# A nanobody interface with a PilZ domain-containing protein

A loop phenylalanine, lying just after two prolines, marks the site examined here on a PilZ domain-containing protein from Acidobacteriota. None of these nanobodies has been made or assayed; their structures and binding effects are all computed.

Target sequence: MNDSNSRATSEASQRPRSPRVPVEFDLQVEGKDIHGNAFNQSGKATKISRGGATIIVDVEMKLGSVVKLVPPFGSKLDAEVNGSWTDDLDGQRRIGVKLLNADGWFAD

Starting nanobody: EVQLVESGGGLVQPGGSLRLSCAASGFPSGTDFIIGWVRRAPGKGEELVARLMTALDATSYADSVKGRFTISADISKNTAYLQMNSLRVEDTAVYYCAKVPLPPGLSGKTRLYWGQGTLVTVSS

Predicted structure:
Amino acid sequence: MNDSNSRATSEASQRPRSPRVPVEFDLQVEGKDIHGNAFNQSGKATKISRGGATIIVDVEMKLGSVVKLVPPFGSKLDAEVNGSWTDDLDGQRRIGVKLLNADGWFAD
Amino acid sequence: EVQLVESGGGLVQPGGSLRLSCAASGFPSGTDFIIGWVRRAPGKGEELVARLMTALDATSYADSVKGRFTISADISKNTAYLQMNSLRVEDTAVYYCAKVPLPPGLSGKTRLYWGQGTLVTVSS
């Protein structure tokens, strides 16, 4: 008896609902900045899907760069930067990323 | 005050089943979370056994338990579960739950909470 956006965990309704969720969590971001210098910095995911995220992180990066993401519970995930912008409302840098592993966030 | 309490551990024969629960208090009910079950066997380090991100209904399992263990959650009760089937002697460990709440619009630092652990012994 689920509504259109159920959060109940049921084996019979395993299919993803709307793919974007407005949750926030901290993660580490490792990569190279626009000058080629290595960095390892805390970022904040603000929207996630199974295969992507929007991340606040104060580092300029080239589109197409590959970064490593370390979410809660420690596993490193490779991701490609496919967007970079500064939000006019809060002035903070954001990147959009596409996860390069087939299973996505938090999945096998 | 936030508390996580594991239950459901015990002594079981090889091939048996147990269901662990991780009940949380001090959180608003209905909030998404990331939950992990971590085990520590005698003389060994920590192993992340299973992980669930409730907002995406996304799960991950250690290779050692795939096909035998199932993680699940009831967000309305702030409770997560680990169903352990086809248990083996090498599954003997203290099992801990670890939880990261994911409330919408939270601007503070992400917090990771741990339970006290529940002992699972698999022995003839």

Numbering runs sequentially along each chain, not by an antibody scheme. That phenylalanine is target F73, and residues not marked as the target's belong to the nanobody. Each mutant is made from and compared with the parent, the best design up to that point.

## The aromatic patch and its rim

Mutant 1 combines A55L, A98L and T110D. In the parent, A55 (CDR2) touches target V21, A98 (CDR3) meets target F73, and T110 (CDR3) rests against target F25 and hydrogen-bonds to target D26. The mutant ranks far lower and has no reliable pose. The leucines may crowd their sites, and the aspartate may repel target D26.

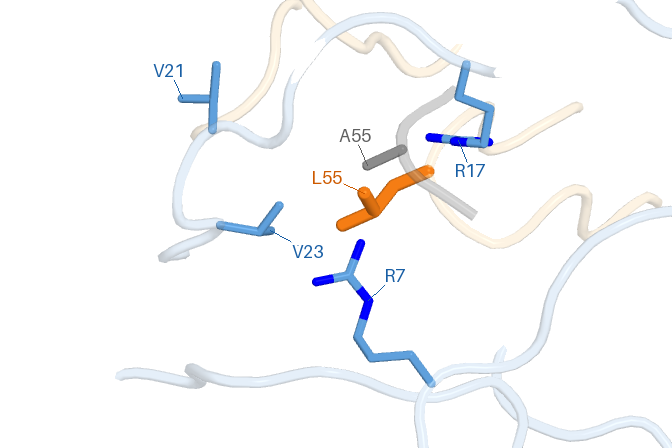
A55L near target V21 and V23, with the old side chain gray, the new one orange and target residues blue. Here and below, any dashes link polar atoms that lie close in one sampled model; a bond that most other predictions lack is treated as absent in the text.

Mutant 2 carries I34T, T59E and V100L. I34 (CDR1) lies against target P72, F73 and F106, T59 (CDR2) pairs its backbone with target D108, and V100 (CDR3) contacts target F73. It scores far below the parent, with no dependable placement. Lost nonpolar surface, charge repulsion or crowding could each contribute.

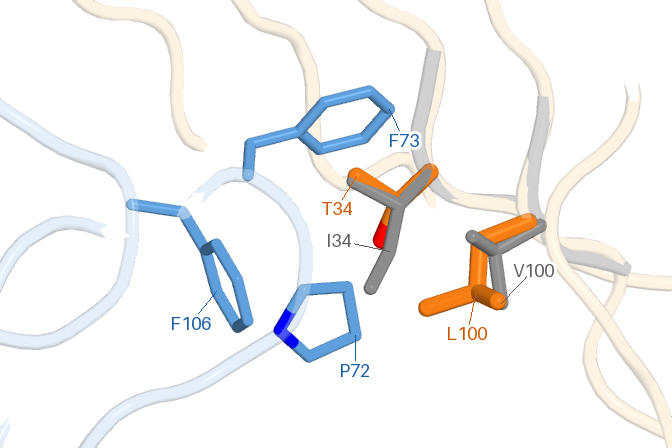
V100L and I34T, overlaid on the parent's pose, with target P72, F73 and F106.

Mutant 3 alters CDR2 through R51K, M53D and T59Q. R51 touches target F73 and F106, M53 touches target I48 and F106, and T59 bonds to the target D108 backbone. The set is predicted to diminish binding, and the pose becomes uncertain. Burying aspartate in methionine's nonpolar surroundings is one plausible cost.

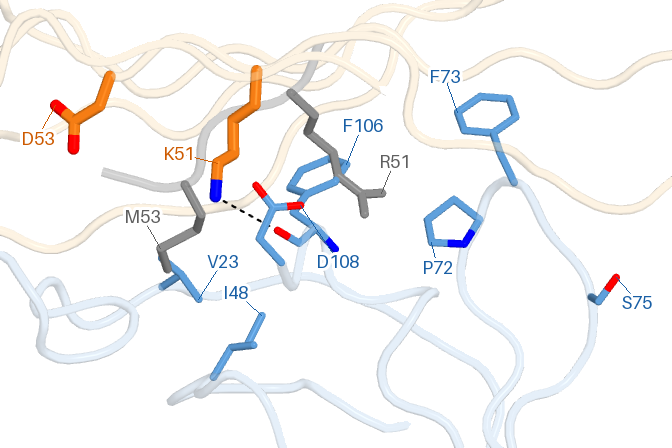
R51K and M53D with target I48, F73, F106 and D108.

Mutant 4 introduces D32Y and A58L. D32 (CDR1) forms a salt bridge with target R7, while A58 (CDR2) contacts target F106 and A107. It ranks higher and becomes the parent. In a shifted pose, Y32 meets target V21, L58 lies against target R50, W105 and F106, and S60 reaches target F106. Greater nonpolar burial probably outweighs the lost salt bridge, though neither substitution is isolated.

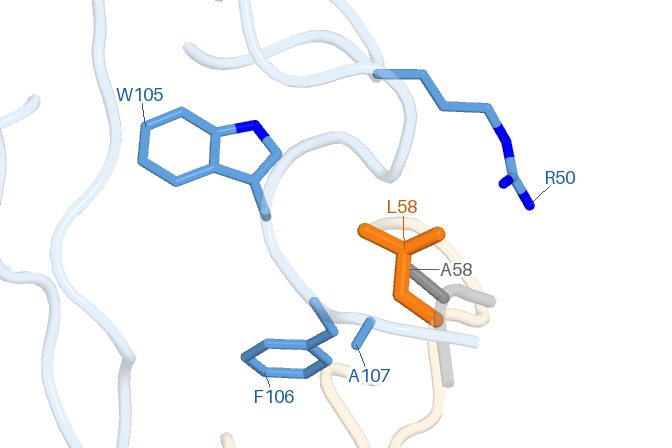
A58L with target R50, W105, F106 and A107.

Mutant 5 pairs Y32D with L112D, replacing residues that contact target V21 and F73, respectively. It is predicted to destabilize the complex greatly, and no trustworthy pose emerges. Because the starting design docks with D32, suspicion falls mainly on the new CDR3 charge beside an aromatic ring.

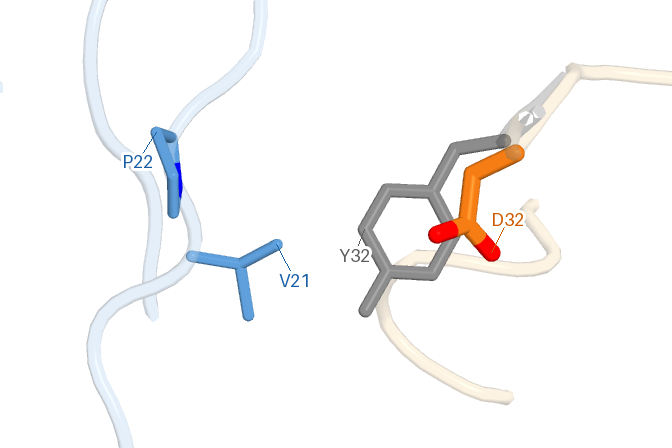
Y32D, overlaid on the parent's pose, with target V21 and P22.

## CDR3 and the target segment from V21 to D26

Mutant 6 comprises L52Y, P103R and P104I. L52 (CDR2) only grazes target F106, and the CDR3 prolines skim target P22 to E24. It scores above the parent and replaces it. R103 makes a backbone hydrogen bond with target E24 and I104 contacts target P22, while Y52 stays peripheral. Removing the prolines may let the loop follow the target backbone more closely.

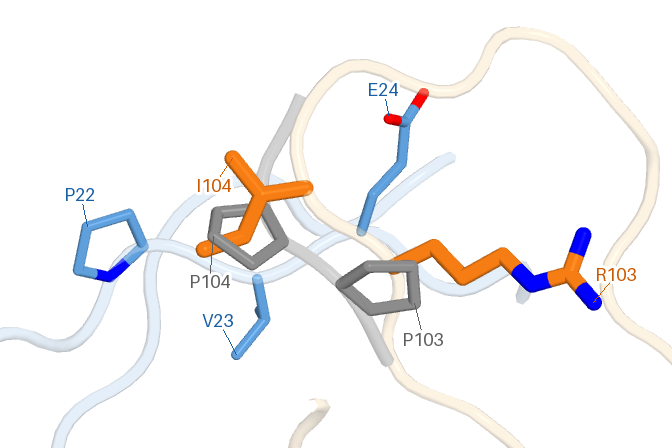
P104I and P103R with target P22, V23 and E24.

Mutant 7 carries P28T, G30D and A55V. The two CDR1 residues have no persistent contacts, and A55 brushes target V21, V23 and I48. The combination is predicted to boost binding and is carried forward. V55 settles against target V21, while T28 and D30 remain unengaged. In CDR3, backbone pairing with target E24 passes from R103 to I104, which also reaches target F25. Either the valine's fit or this rearrangement could account for the gain.

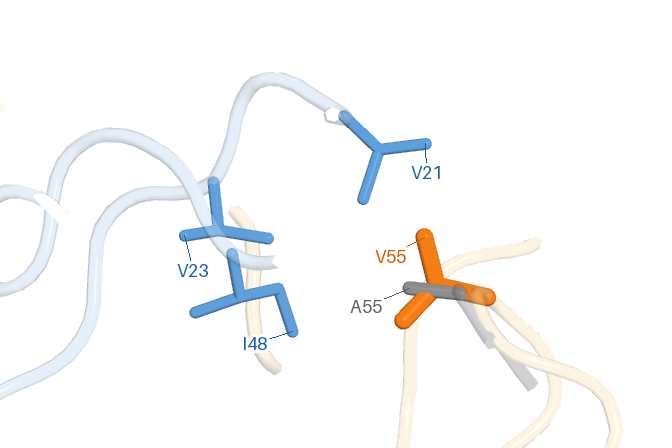
A55V with target V21, V23 and I48.

Mutant 8 makes Y52I and R103G, at positions lightly touching target F106 and target P22 to E24, respectively. It ranks lower. Both new residues make only glancing contact, but I104 loses its pairing with target E24 and moves toward target P22 and V23. Glycine may leave the loop too flexible.

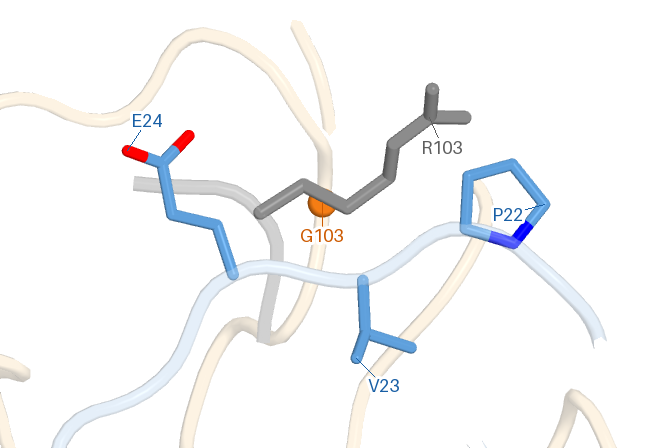
R103G with target P22, V23 and E24.

Mutant 9 combines Y32L, I34Y and I104H. Y32 skims target V21 to P22 and V23, I34 contacts target F73 and F106, and I104 bonds to target E24 and rests on target F25. The result falls far below the parent. Y34 gains a hydrogen bond to the target F73 backbone, but L32 and H104 disengage, and L102 leaves target F25. The loosened CDR3 probably outweighs the new bond.

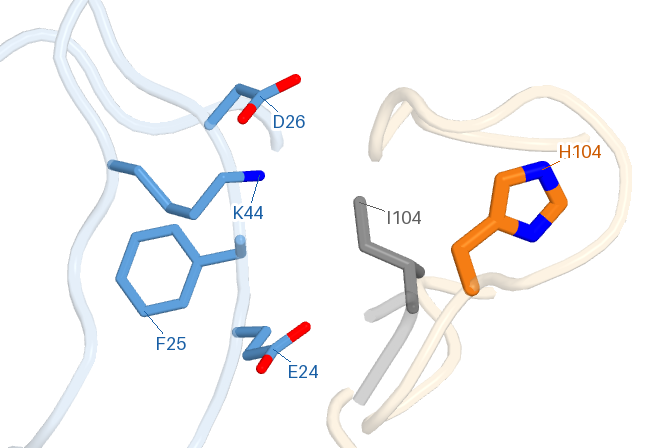
I104H with target E24, F25, D26 and K44.

Mutant 10 introduces I104P and L112I. I104 holds target E24 and F25, whereas L112 now lacks a lasting contact. It ranks about level with the parent, which is retained. P104 touches target E24 without hydrogen bonding, and I112 grazes target P72. New packing of R103 against target E24 may partly offset the lost bonds.

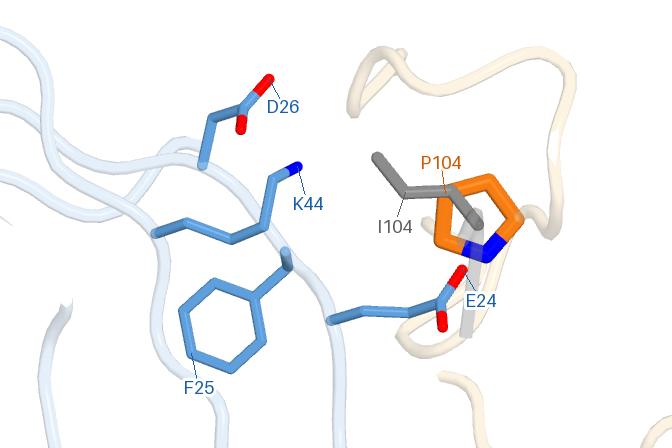
I104P with target E24, F25, D26 and K44.

## CDR2 and the target C-terminus

Mutant 11 carries R51V and L102T. R51 lies on target F106, bonds to its backbone and forms a salt bridge with target D108; L102 pairs with the target E24 backbone and contacts target F25. Predicted binding diminishes sharply, and the model finds no convincing pose. Shorter side chains may weaken both regions at once.

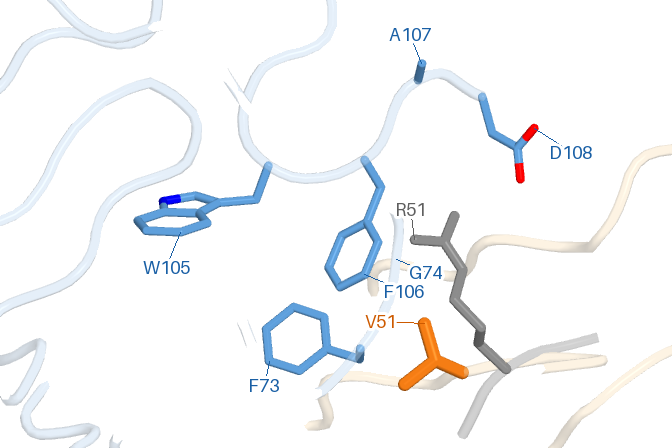
R51V with target F73, F106 and D108.

Mutant 12 joins R51H to V55Y, changing the partner of target F106 and D108 and that of target V21. It ranks far lower and cannot be placed reliably. Histidine lacks arginine's reach and dependable charge, and tyrosine may be too large for position 55.

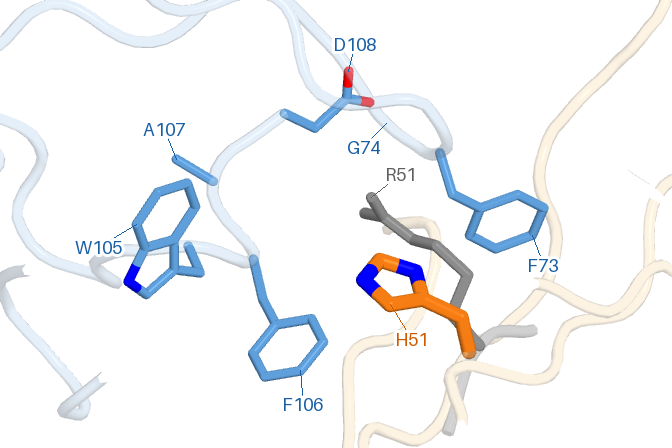
R51H with target F73, F106 and D108.

Mutant 13 makes R51G and D57N, replacing the same arginine and an aspartate that brushes target R50. It scores far below the parent. G51 keeps only a trace of contact with target F106, N57 has no stable partner, and both L102 and I104 lose backbone pairing with target E24. Loss of the arginine's interactions is the likelier cause.

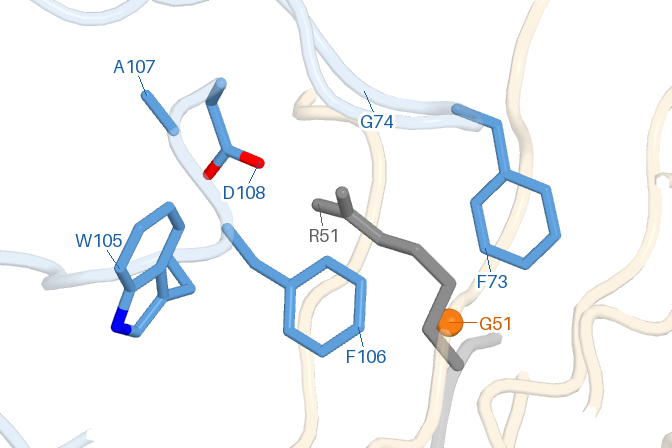
R51G with target F73, F106 and D108.

## The flanks of CDR3 and CDR2

Mutant 14 comprises I104P, R111K and L112I. Of these CDR3 residues, only I104 steadily engages the target, at its E24 and F25. Predicted binding is essentially unchanged, and the parent stays. P104 skims target E24, K111 makes no lasting contact, and I112 grazes target P72. T110 regains contact with target F25, perhaps compensating in part.

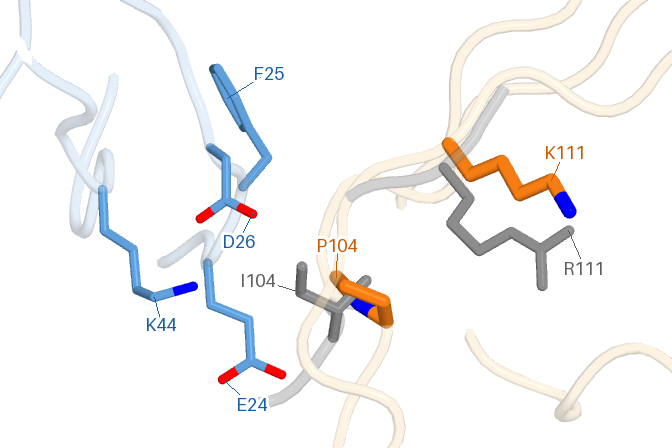
I104P and R111K with target E24, F25, D26 and K44.

Mutant 15 carries T28P, V55A and R103P. T28 is unengaged, V55 contacts target V21, and R103 lightly touches target P22 to E24. The set is predicted to destabilize the complex. A55 still meets target V21, but backbone pairing with target E24 moves from L102 and I104 to P103. As in mutant 8, a disturbed loop alignment may be responsible.

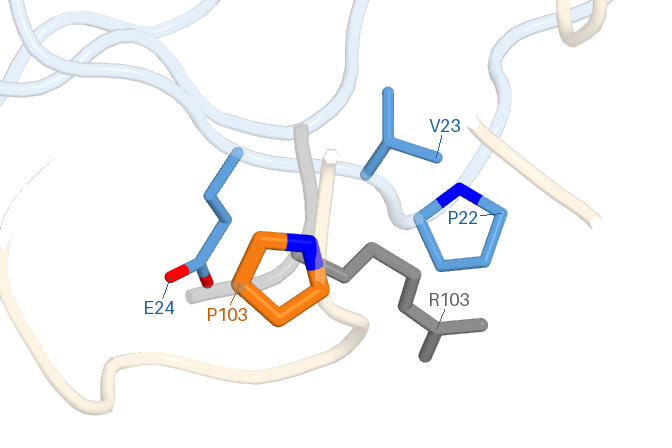
R103P with target P22, V23 and E24.

Mutant 16 introduces Y52L, M53L and L56I in CDR2. Y52 grazes target F106, M53 lies against target W105 and F106, and L56 contacts target I48 and S49 while its backbone bonds to target R50. It ranks far lower. L53 adds contact with target I48, I56 trades that residue for target R50, and L58 loses target R50. Altered branching may spoil the fit, but these modest shifts do not explain so large a drop.

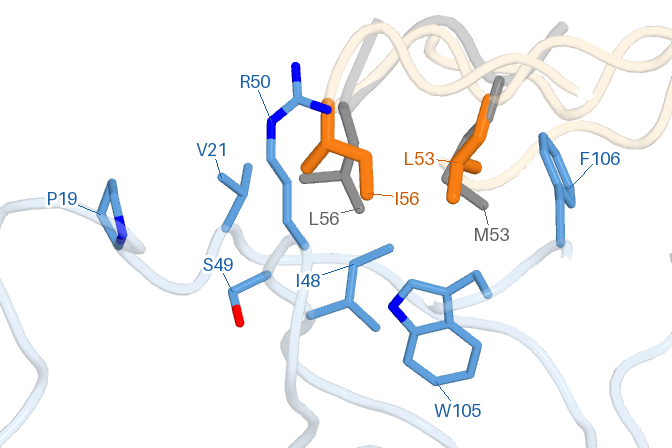
L56I and M53L with target I48, S49, R50, W105 and F106.

Mutant 17 pairs R111K with L112I, at positions with no persistent target contact. It scores above the parent and takes its place. I112 just reaches target F73, K111 remains free, and I34 loses contact with target F106, leaving the gain unexplained. Comparison with mutant 14 suggests that adding I104P cancels the benefit.

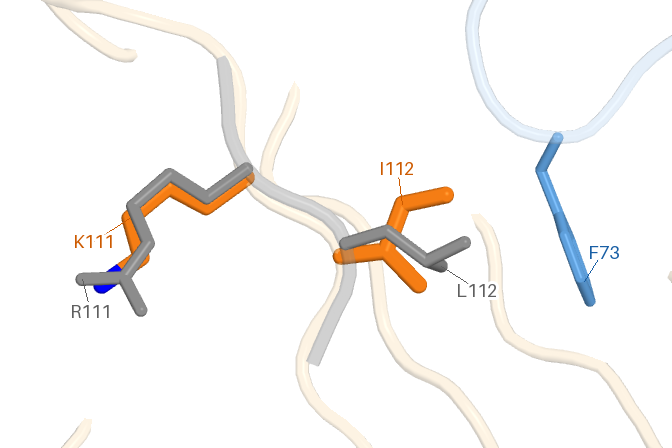
L112I and R111K with target F73.

Mutant 18 combines Y32F, V55W and L56Y. Y32 skims target V21 to V23, V55 meets target V21, and L56 sits against target I48 and S49. It is predicted to destabilize the complex severely, with no credible pose. Adjacent large rings at positions 55 and 56 probably exceed the available space.

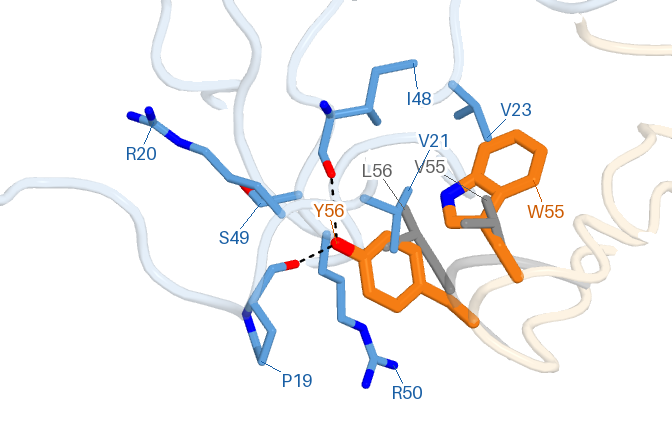
L56Y and V55W with target V21, I48, S49 and R50.

## The complete interface

Mutant 17 is the best design overall and ranks far higher than the start, with a confidently predicted interface. It carries P28T, G30D, D32Y, L52Y, A55V, A58L, P103R, P104I, R111K and L112I.

Final nanobody: EVQLVESGGGLVQPGGSLRLSCAASGFTSDTYFIIGWVRRAPGKGEELVARYMTVLDLTSYADSVKGRFTISADISKNTAYLQMNSLRVEDTAVYYCAKVPLRIGLSGKTKIYWGQGTLVTVSS

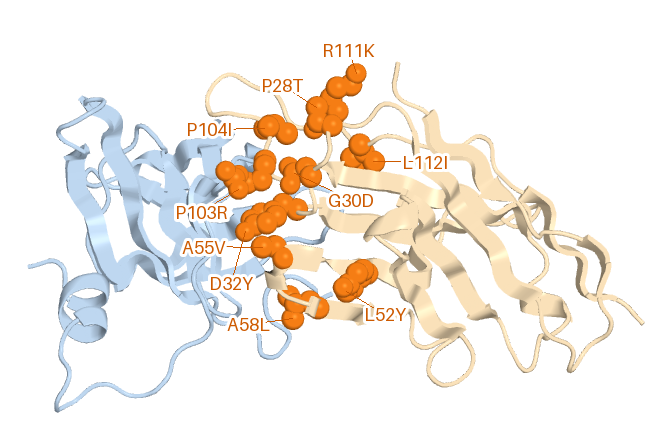
The final complex, with the target pale blue, the nanobody pale orange and side chains that differ from the start as orange spheres.

The predictions favor a nonpolar cradle for target F73, built from I34, V38, L48, A98 and V100. Beside it, R51 bonds to the backbones of target F73 and F106 and forms a salt bridge with target D108. Every mutant replacing this arginine ranks lower, although each also carries other substitutions. Elsewhere in CDR2, medium-sized hydrophobic side chains are preferred: M53 and L58 against target W105 and F106, V55 against target V21, and L56 against target I48 and S49.

In CDR3, the models favor backbone pairing with target E24 through L102 and I104, whose aliphatic side chains cover target F25. R103 adds a salt bridge to target E24 in the final model, and the small, polar T110 hydrogen-bonds to target D26.

The predictions disfavor combinations that place aspartate at 53, 110 or 112, large aromatics at 34, 55 or 56, or glycine or proline at 103. Even conservative exchanges across positions 52, 53 and 56 score poorly together, suggesting that this target needs matching shape as well as nonpolar surface.